Designing a minibinder against a CoxG family protein from Rhizobiaceae

Target sequence: MEIAGEYHLDSPRAQIWERLFDPEVLRVCIPGCKELTQTGETSFDAKVQLKIGPVSATFAATVEIVDIDAPVRCRIVGKGNGGIAGFAKGDCVVNLEEAGAATVLTYKANAEIGGKLAALGGRLIQATSRKLADQFFDTFSNGIVEL

Starting minibinder: QYVLTPSERRILLAFIARLRRKIDNADDDDDDDEREDLLRIYRFFRDALNTGDDEDVQFVLMIMREVVANQ

All structures and binding effects described here were computed, and only experiments could confirm them.

The first step made E55→K and E66→A in the binder's third helix. E55 had formed a salt bridge with target K116, while E66 had hydrogen-bonded to target Q49 and T58 and lain along S56 and A57. Predicted binding was weaker, and no reliable pose emerged. Lysine might repel K116, and alanine has no side-chain hydrogen bonds to offer. The starting sequence remained the working design.

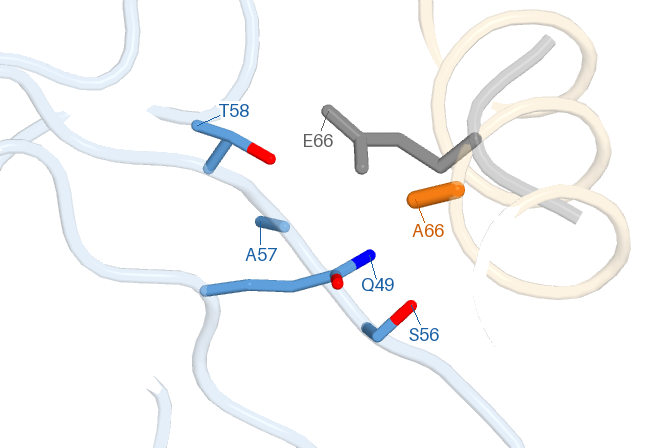
E66→A near target Q49, S56, A57 and T58, with the old side chain gray, the new one orange and target residues blue. The close-ups each come from a single predicted structure, whose polar contacts are dashed; the text follows the consensus of the predictions, so the two can differ.

The second step combined E55→F, D56→E and E66→N. Binder E55 and D56 had both paired with target K116, and E66 with Q49 and T58. The predicted effect was negative, and the pose uncertain. D56→E kept its charge, but the other mutations removed carboxylates, which may have loosened both ends of the helix.

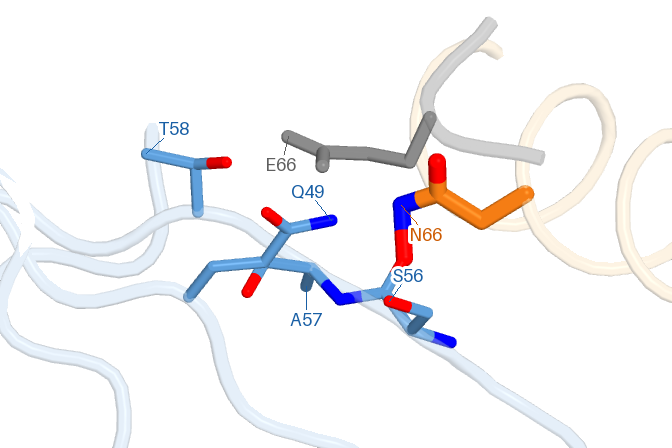
E66→N beside target Q49, S56, A57 and T58.

Next came R40→G, E55→Y and D56→N. R40, in the binder's second helix, had hydrogen-bonded to the backbone of target L120 and G121, close to the like-charged R123; the two acids had held K116. By the model, this variant was less likely to bind and had no dependable pose. Any relief from repulsion was perhaps outweighed by lost polar contacts and glycine's tendency to destabilize helices.

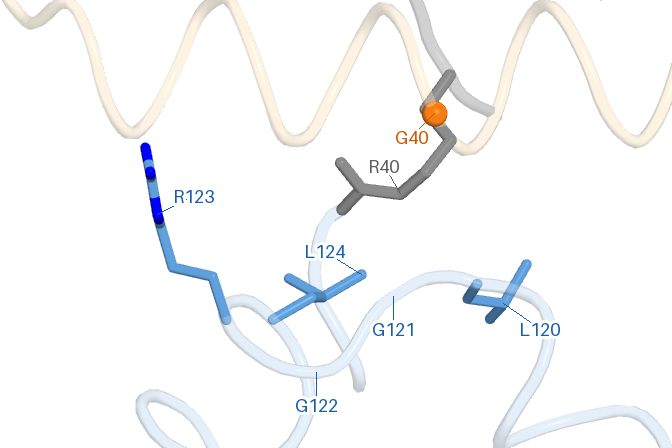
R40→G beside target residues L120 through L124.

Step four paired D37→W with E55→F, replacing the binder's salt-bridge partners for target R123 and K116, respectively. D37 had also touched target L124. The pair was predicted to be damaging, and the binder could not be placed with confidence. Aromatic rings may have been poor substitutes for acids here.

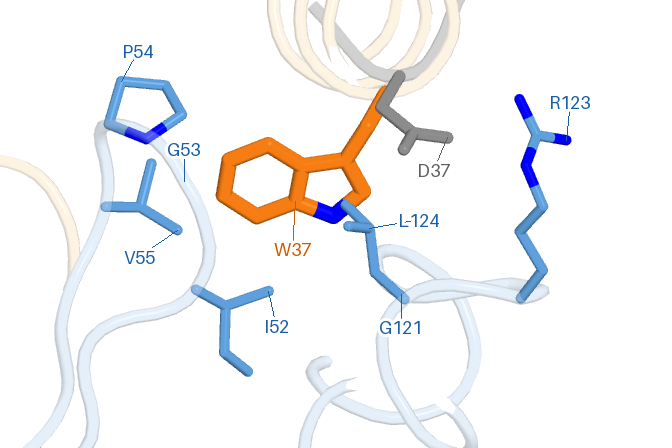
D37→W, overlaid on the earlier pose, near target I52, P54, R123 and L124.

Step five made E55→A and D56→Y, at the two binder acids facing target K116. Predicted binding was weaker, again without a trustworthy pose. Losing the negative charge was a plausible cause, but E55 never changed alone, so its own importance remained unknown.

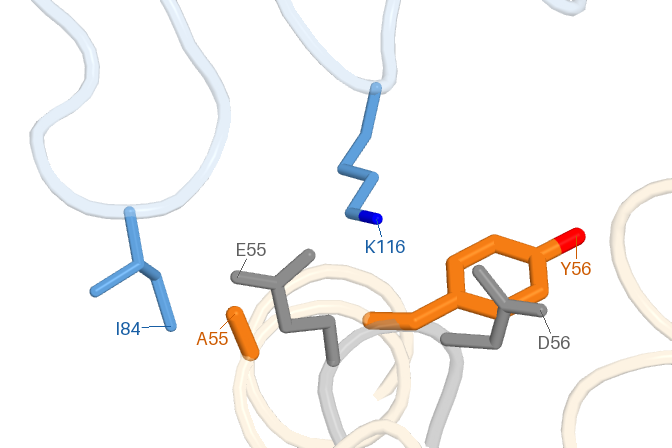
E55→A and D56→Y near target I84 and K116.

Step six made V67→T and N70→D near the binder's C-terminus. V67 had only grazed target P54, and N70 had brushed Q49 and S56. The mutations were predicted to be advantageous and entered the working design. T67 rested on target V55 and hydrogen-bonded to the S56 backbone, while D70 lay against Q49 and hydrogen-bonded to S56. Threonine resembles valine in shape but adds a hydroxyl, which suits a strand with both greasy side chains and available backbone groups. The new bonds apparently outweighed the loss of some of binder E66's contacts along that strand.

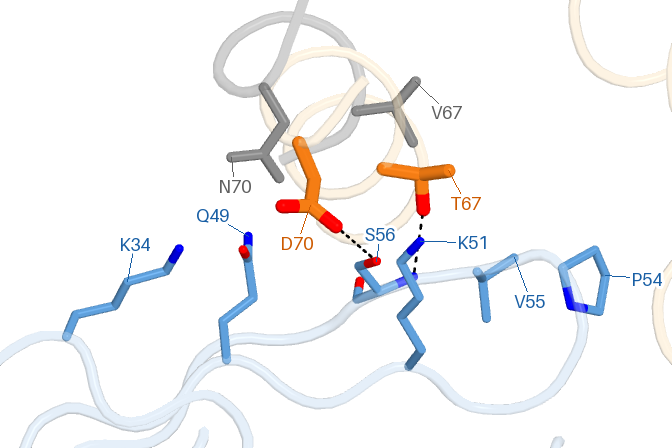
V67→T and N70→D near target Q49, P54, V55 and S56.

Step seven tried F15→I and E34→Q. F15, in the binder's first helix, had packed against target V55, whereas E34 had no lasting contact. The predicted effect was negative, with no credible pose. The shorter isoleucine may have failed to reach V55 or to support the binder's own core.

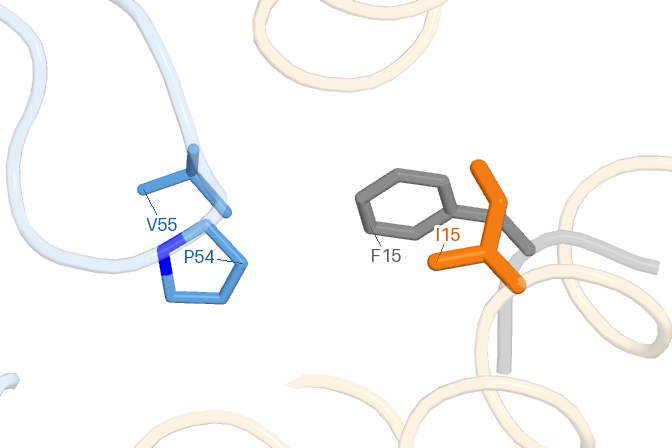
F15→I near target P54 and V55.

In step eight, the binder's second helix received D33→L, F44→Y and F45→Y. D33 had touched target R123 and hydrogen-bonded to it through its backbone; F44 had leaned on target L120, and F45 on V55. The set was predicted to be damaging and left the pose in doubt. Hydroxyls may have been costly in these nonpolar contacts, as may removing an acid near R123.

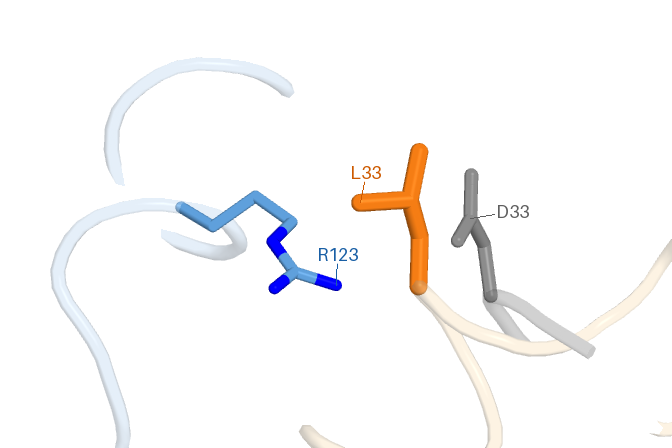
D33→L beside target R123.

Step nine combined K22→R, at a binder residue that skimmed target P54, with E66→K, at one bonded to target Q49 and T58. The variant was less likely to bind, by the model, and lacked a convincing pose. Charge reversal was the likelier cause, since lysine cannot accept hydrogen bonds as glutamate does.

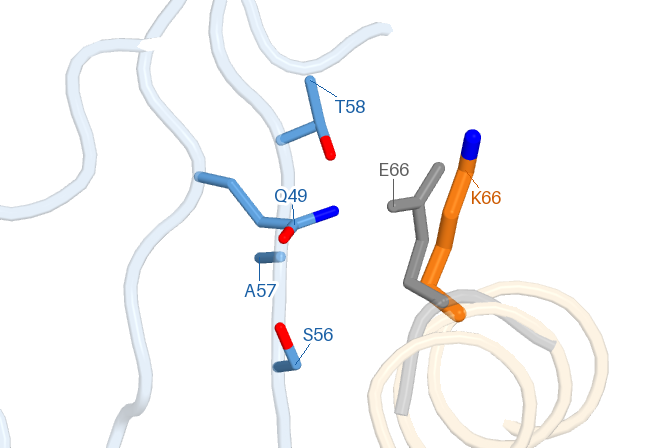
E66→K beside target Q49, S56, A57 and T58.

Step ten made I63→V and T67→A. Binder I63 had packed against target V55 and A57, and T67 had touched V55 and bonded to the S56 backbone. Predicted binding was weaker, and the placement unreliable. Trimming both side chains probably loosened the fit against the strand, and alanine also lacked threonine's hydroxyl.

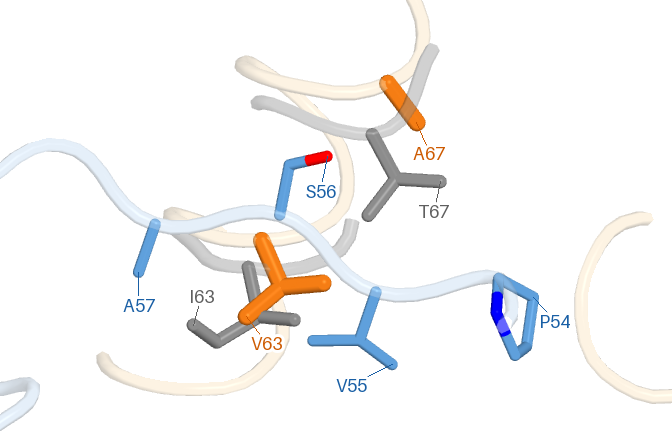
I63→V and T67→A near target P54, V55, S56 and A57.

Step eleven brought K22→L, D37→R and D70→G. Binder K22 had hardly reached target P54, D37 had paired with R123 and touched L124, and D70 had engaged Q49 and S56. The predicted effect was negative. L22 packed on target P54 and R37 on I52 and L124, but the salt bridge vanished, G70 made no stable contact, and binder L19 lost P54. The added packing seemingly could not repay the lost polar interactions.

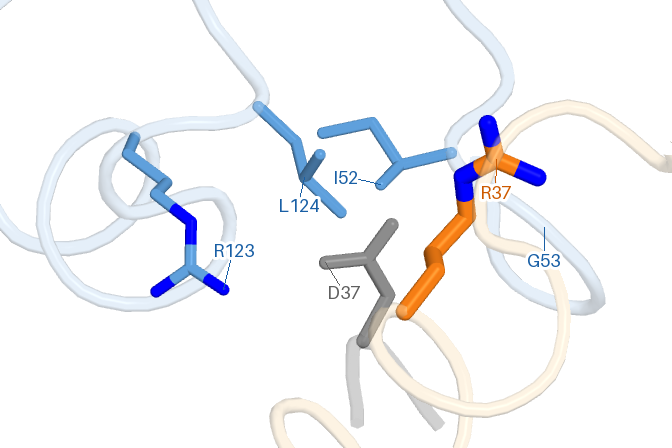
D37→R near target I52, G53, R123 and L124.

Step twelve made I41→F, D56→Q and M62→L. Binder I41 had touched target P54, L120 and L124, D56 had paired with K116, and M62 had rested on I84 and A85. The combination was predicted to be tolerated, with about the same result, and was not kept. F41 additionally reached target V55, L117 and G121, while L62 kept only I84 and Q56 lost steady contact. Binder D37 also lost its bridge to R123, though it gained a bond to the target G122 backbone. Broader packing may have offset the missing salt bridges; neither was indispensable in this setting.

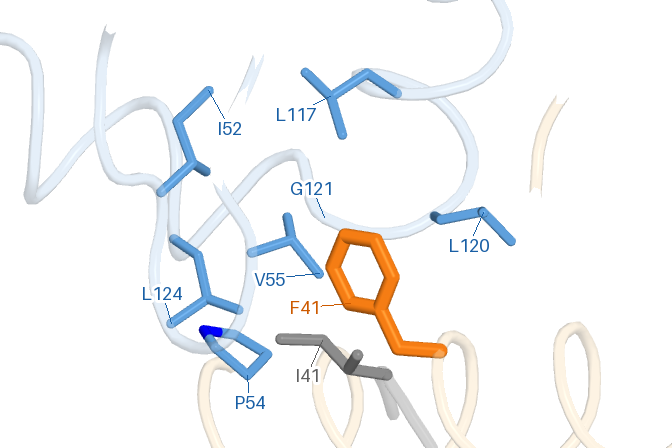
I41→F among target P54, V55, L117, L120, G121 and L124.

Step thirteen combined L38→V, Q58→L and M62→Q. Binder L38 had packed on target P54, Q58 had made only glancing contact with I84, and M62 had touched I84 and A85. Predicted binding was much stronger, and this became the working design. V38 retained P54, L58 packed on I84, and Q62 hydrogen-bonded to the target G82 backbone, although binder F44 lost L120 and E66 lost a bond to Q49. Exchanging the polar and nonpolar positions may have matched this loop better, but no mutation was tested separately.

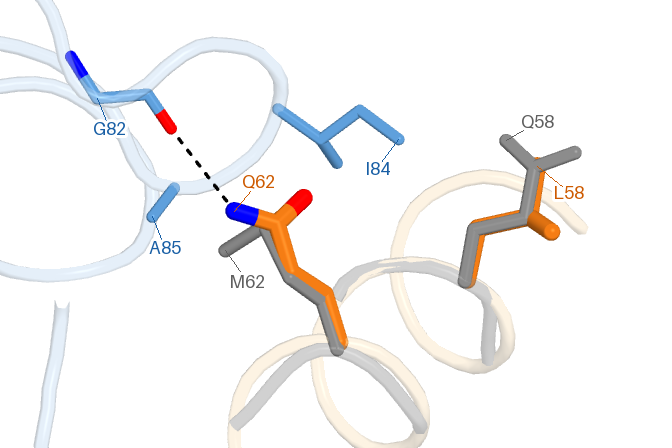
Q58→L and M62→Q near target G82, I84 and A85.

Step fourteen tried F15→W, D37→V and I63→N. Binder F15 and I63 had both contacted target V55, and D37 had engaged R123 and L124. By the model, the variant was far less likely to bind, and no reliable pose was found. Asparagine put a polar group against V55 and valine removed a salt bridge. Tryptophan, like isoleucine earlier, may have fitted phenylalanine's space poorly.

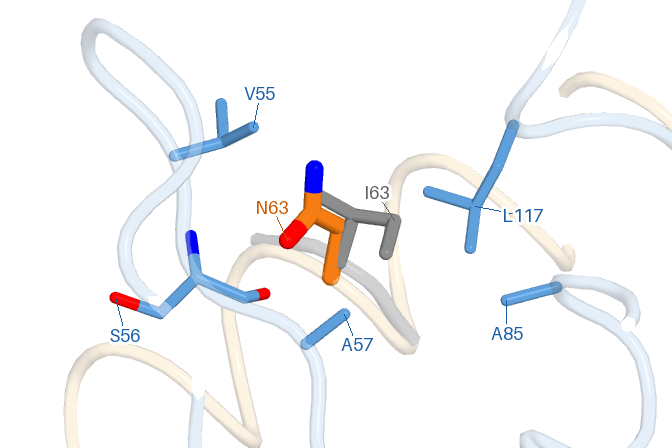
I63→N, overlaid on the earlier pose, near target V55, A57, A85 and L117.

Step fifteen made R40→F, F45→Y and F59→V. Binder R40 had lain against target L120, F45 had just brushed V55, and F59 had nestled among A85, K116 and L117. The predicted effect was strongly negative, with an uncertain pose. Valine could have left a gap where the ring had sat, though the other mutations may have contributed.

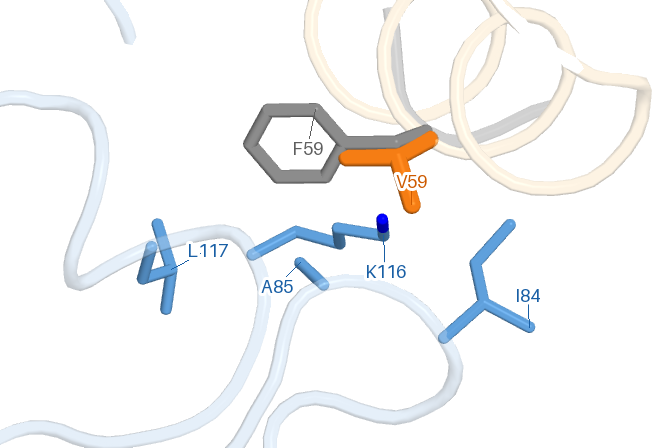
F59→V near target I84, A85, K116 and L117.

Step sixteen introduced D37→L, L58→Y and E66→R. Binder D37 had engaged target R123 and L124, L58 had touched I84, and E66 had hydrogen-bonded to Q49 and T58. Predicted binding was much weaker. L37 packed on target I52, G53 and L124, Y58 stayed on I84, and R66 merely rested against T58. Neither L37 nor binder D33 held R123. Losing polar anchors on both sides of the interface probably explained the drop.

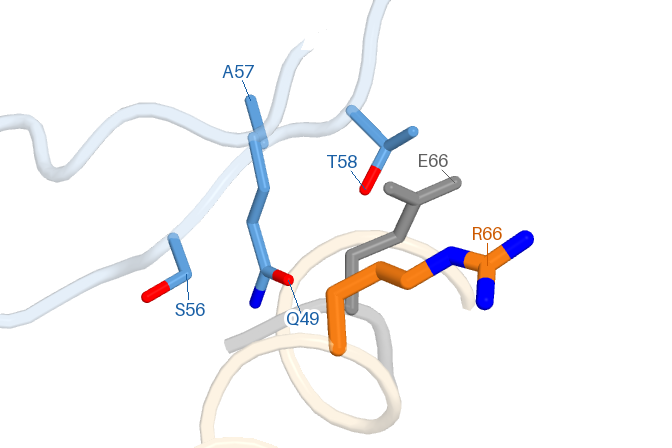
E66→R beside target Q49, S56, A57 and T58.

Step seventeen paired F44→I with E66→D. Binder F44 had been resting on target A119, and E66 had bonded to Q49 through its backbone and to both the side chain and backbone of T58. The pair was predicted to be advantageous and joined the working design. I44 touched both A119 and L120, while D66 preserved those hydrogen bonds and also packed on target A57. Binder I41 gained V55 but lost L124. The smaller side chains may have allowed a closer fit while keeping the same polarity.

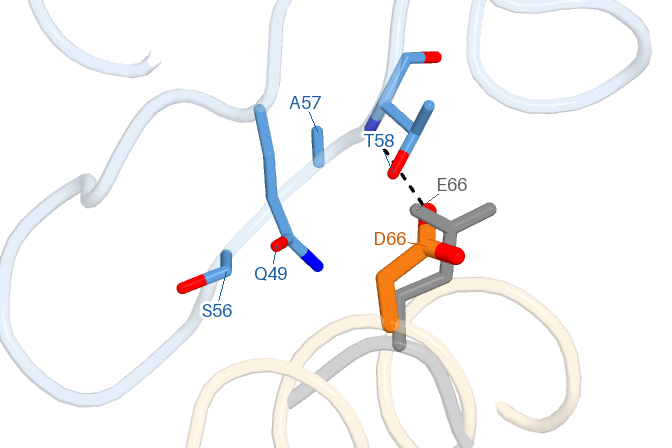
E66→D beside target Q49, S56, A57 and T58.

Step eighteen made F59→Y and D70→G. Binder F59 had packed among target A85, K116 and L117, and D70 had touched Q49 and hydrogen-bonded to S56. The predicted effect was strongly negative, and no dependable pose remained. Tyrosine may have forced a hydroxyl into a snug nonpolar site, while glycine removed the side chain that met the strand.

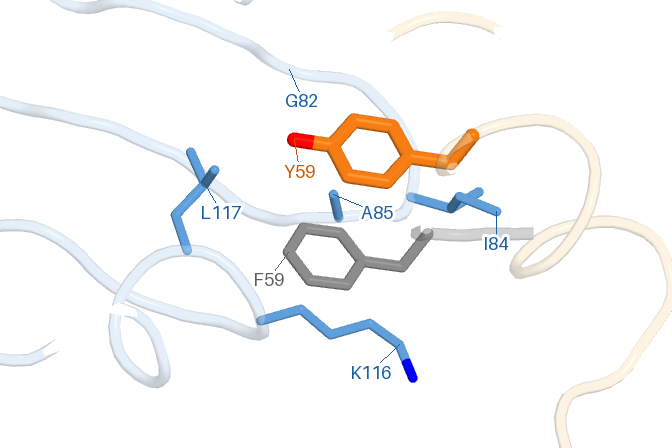
F59→Y near target G82, I84, A85, K116 and L117.

Step nineteen combined D37→F, R40→W and F59→Y. Binder D37 had engaged target R123 and L124, R40 had lain along L120 and G121, and F59 had contacted A85, K116 and L117. These were predicted to be severely damaging, and the binder could not be confidently placed. Crowding by the rings, a lost salt bridge or the added hydroxyl could each have been responsible.

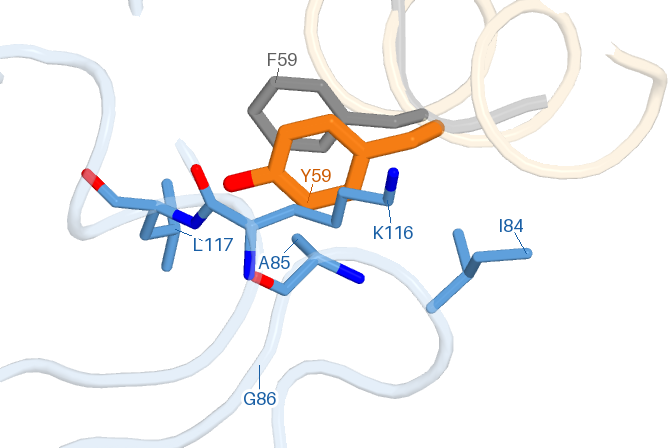
F59→Y, overlaid on the earlier pose, near target I84, A85, G86, K116 and L117.

The best design overall came from step seventeen and carried L38→V, F44→I, Q58→L, M62→Q, E66→D, V67→T and N70→D. Its predicted binding was much stronger than the starting design's, and its interface was modelled with confidence. In that model, binder Q62 packed on target I84 and no longer showed the G82 bond.

Final minibinder: QYVLTPSERRILLAFIARLRRKIDNADDDDDDDEREDVLRIYRIFRDALNTGDDEDVLFVLQIMRDTVADQ

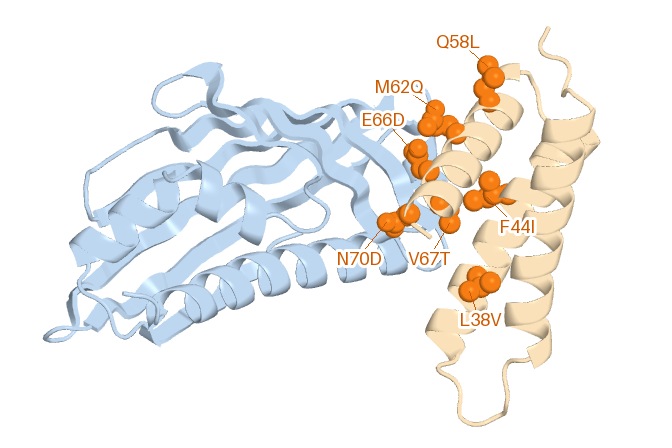
The final complex, with the target pale blue, the binder pale orange and side chains that differ from the start as orange spheres.

The predictions favored a nonpolar center with polar anchors around it, though mutations always came in groups, so each preference is an inference. Binder F15, L19, V38, I41 and I63 covered target P54 and V55, I44 met A119 and L120, and L58 met I84. Phenylalanine was favored at binder 59, against target A85, K116 and L117. Along the target's S56 to T58 strand, the model preferred an acid at binder 66, threonine at 67 and aspartate at 70. Binder D33, E36 and D37 complemented target R123, with R40 lying nearby on L120 and G121, and D56 paired with K116, though its loss was tolerated alongside I41→F and M62→L. The predictions argued against removing or reversing the charge at binder 37 or 66, glycine at 40 or 70, aromatic rings at 40, tyrosine at 45 or 59, and smaller or polar replacements for I63.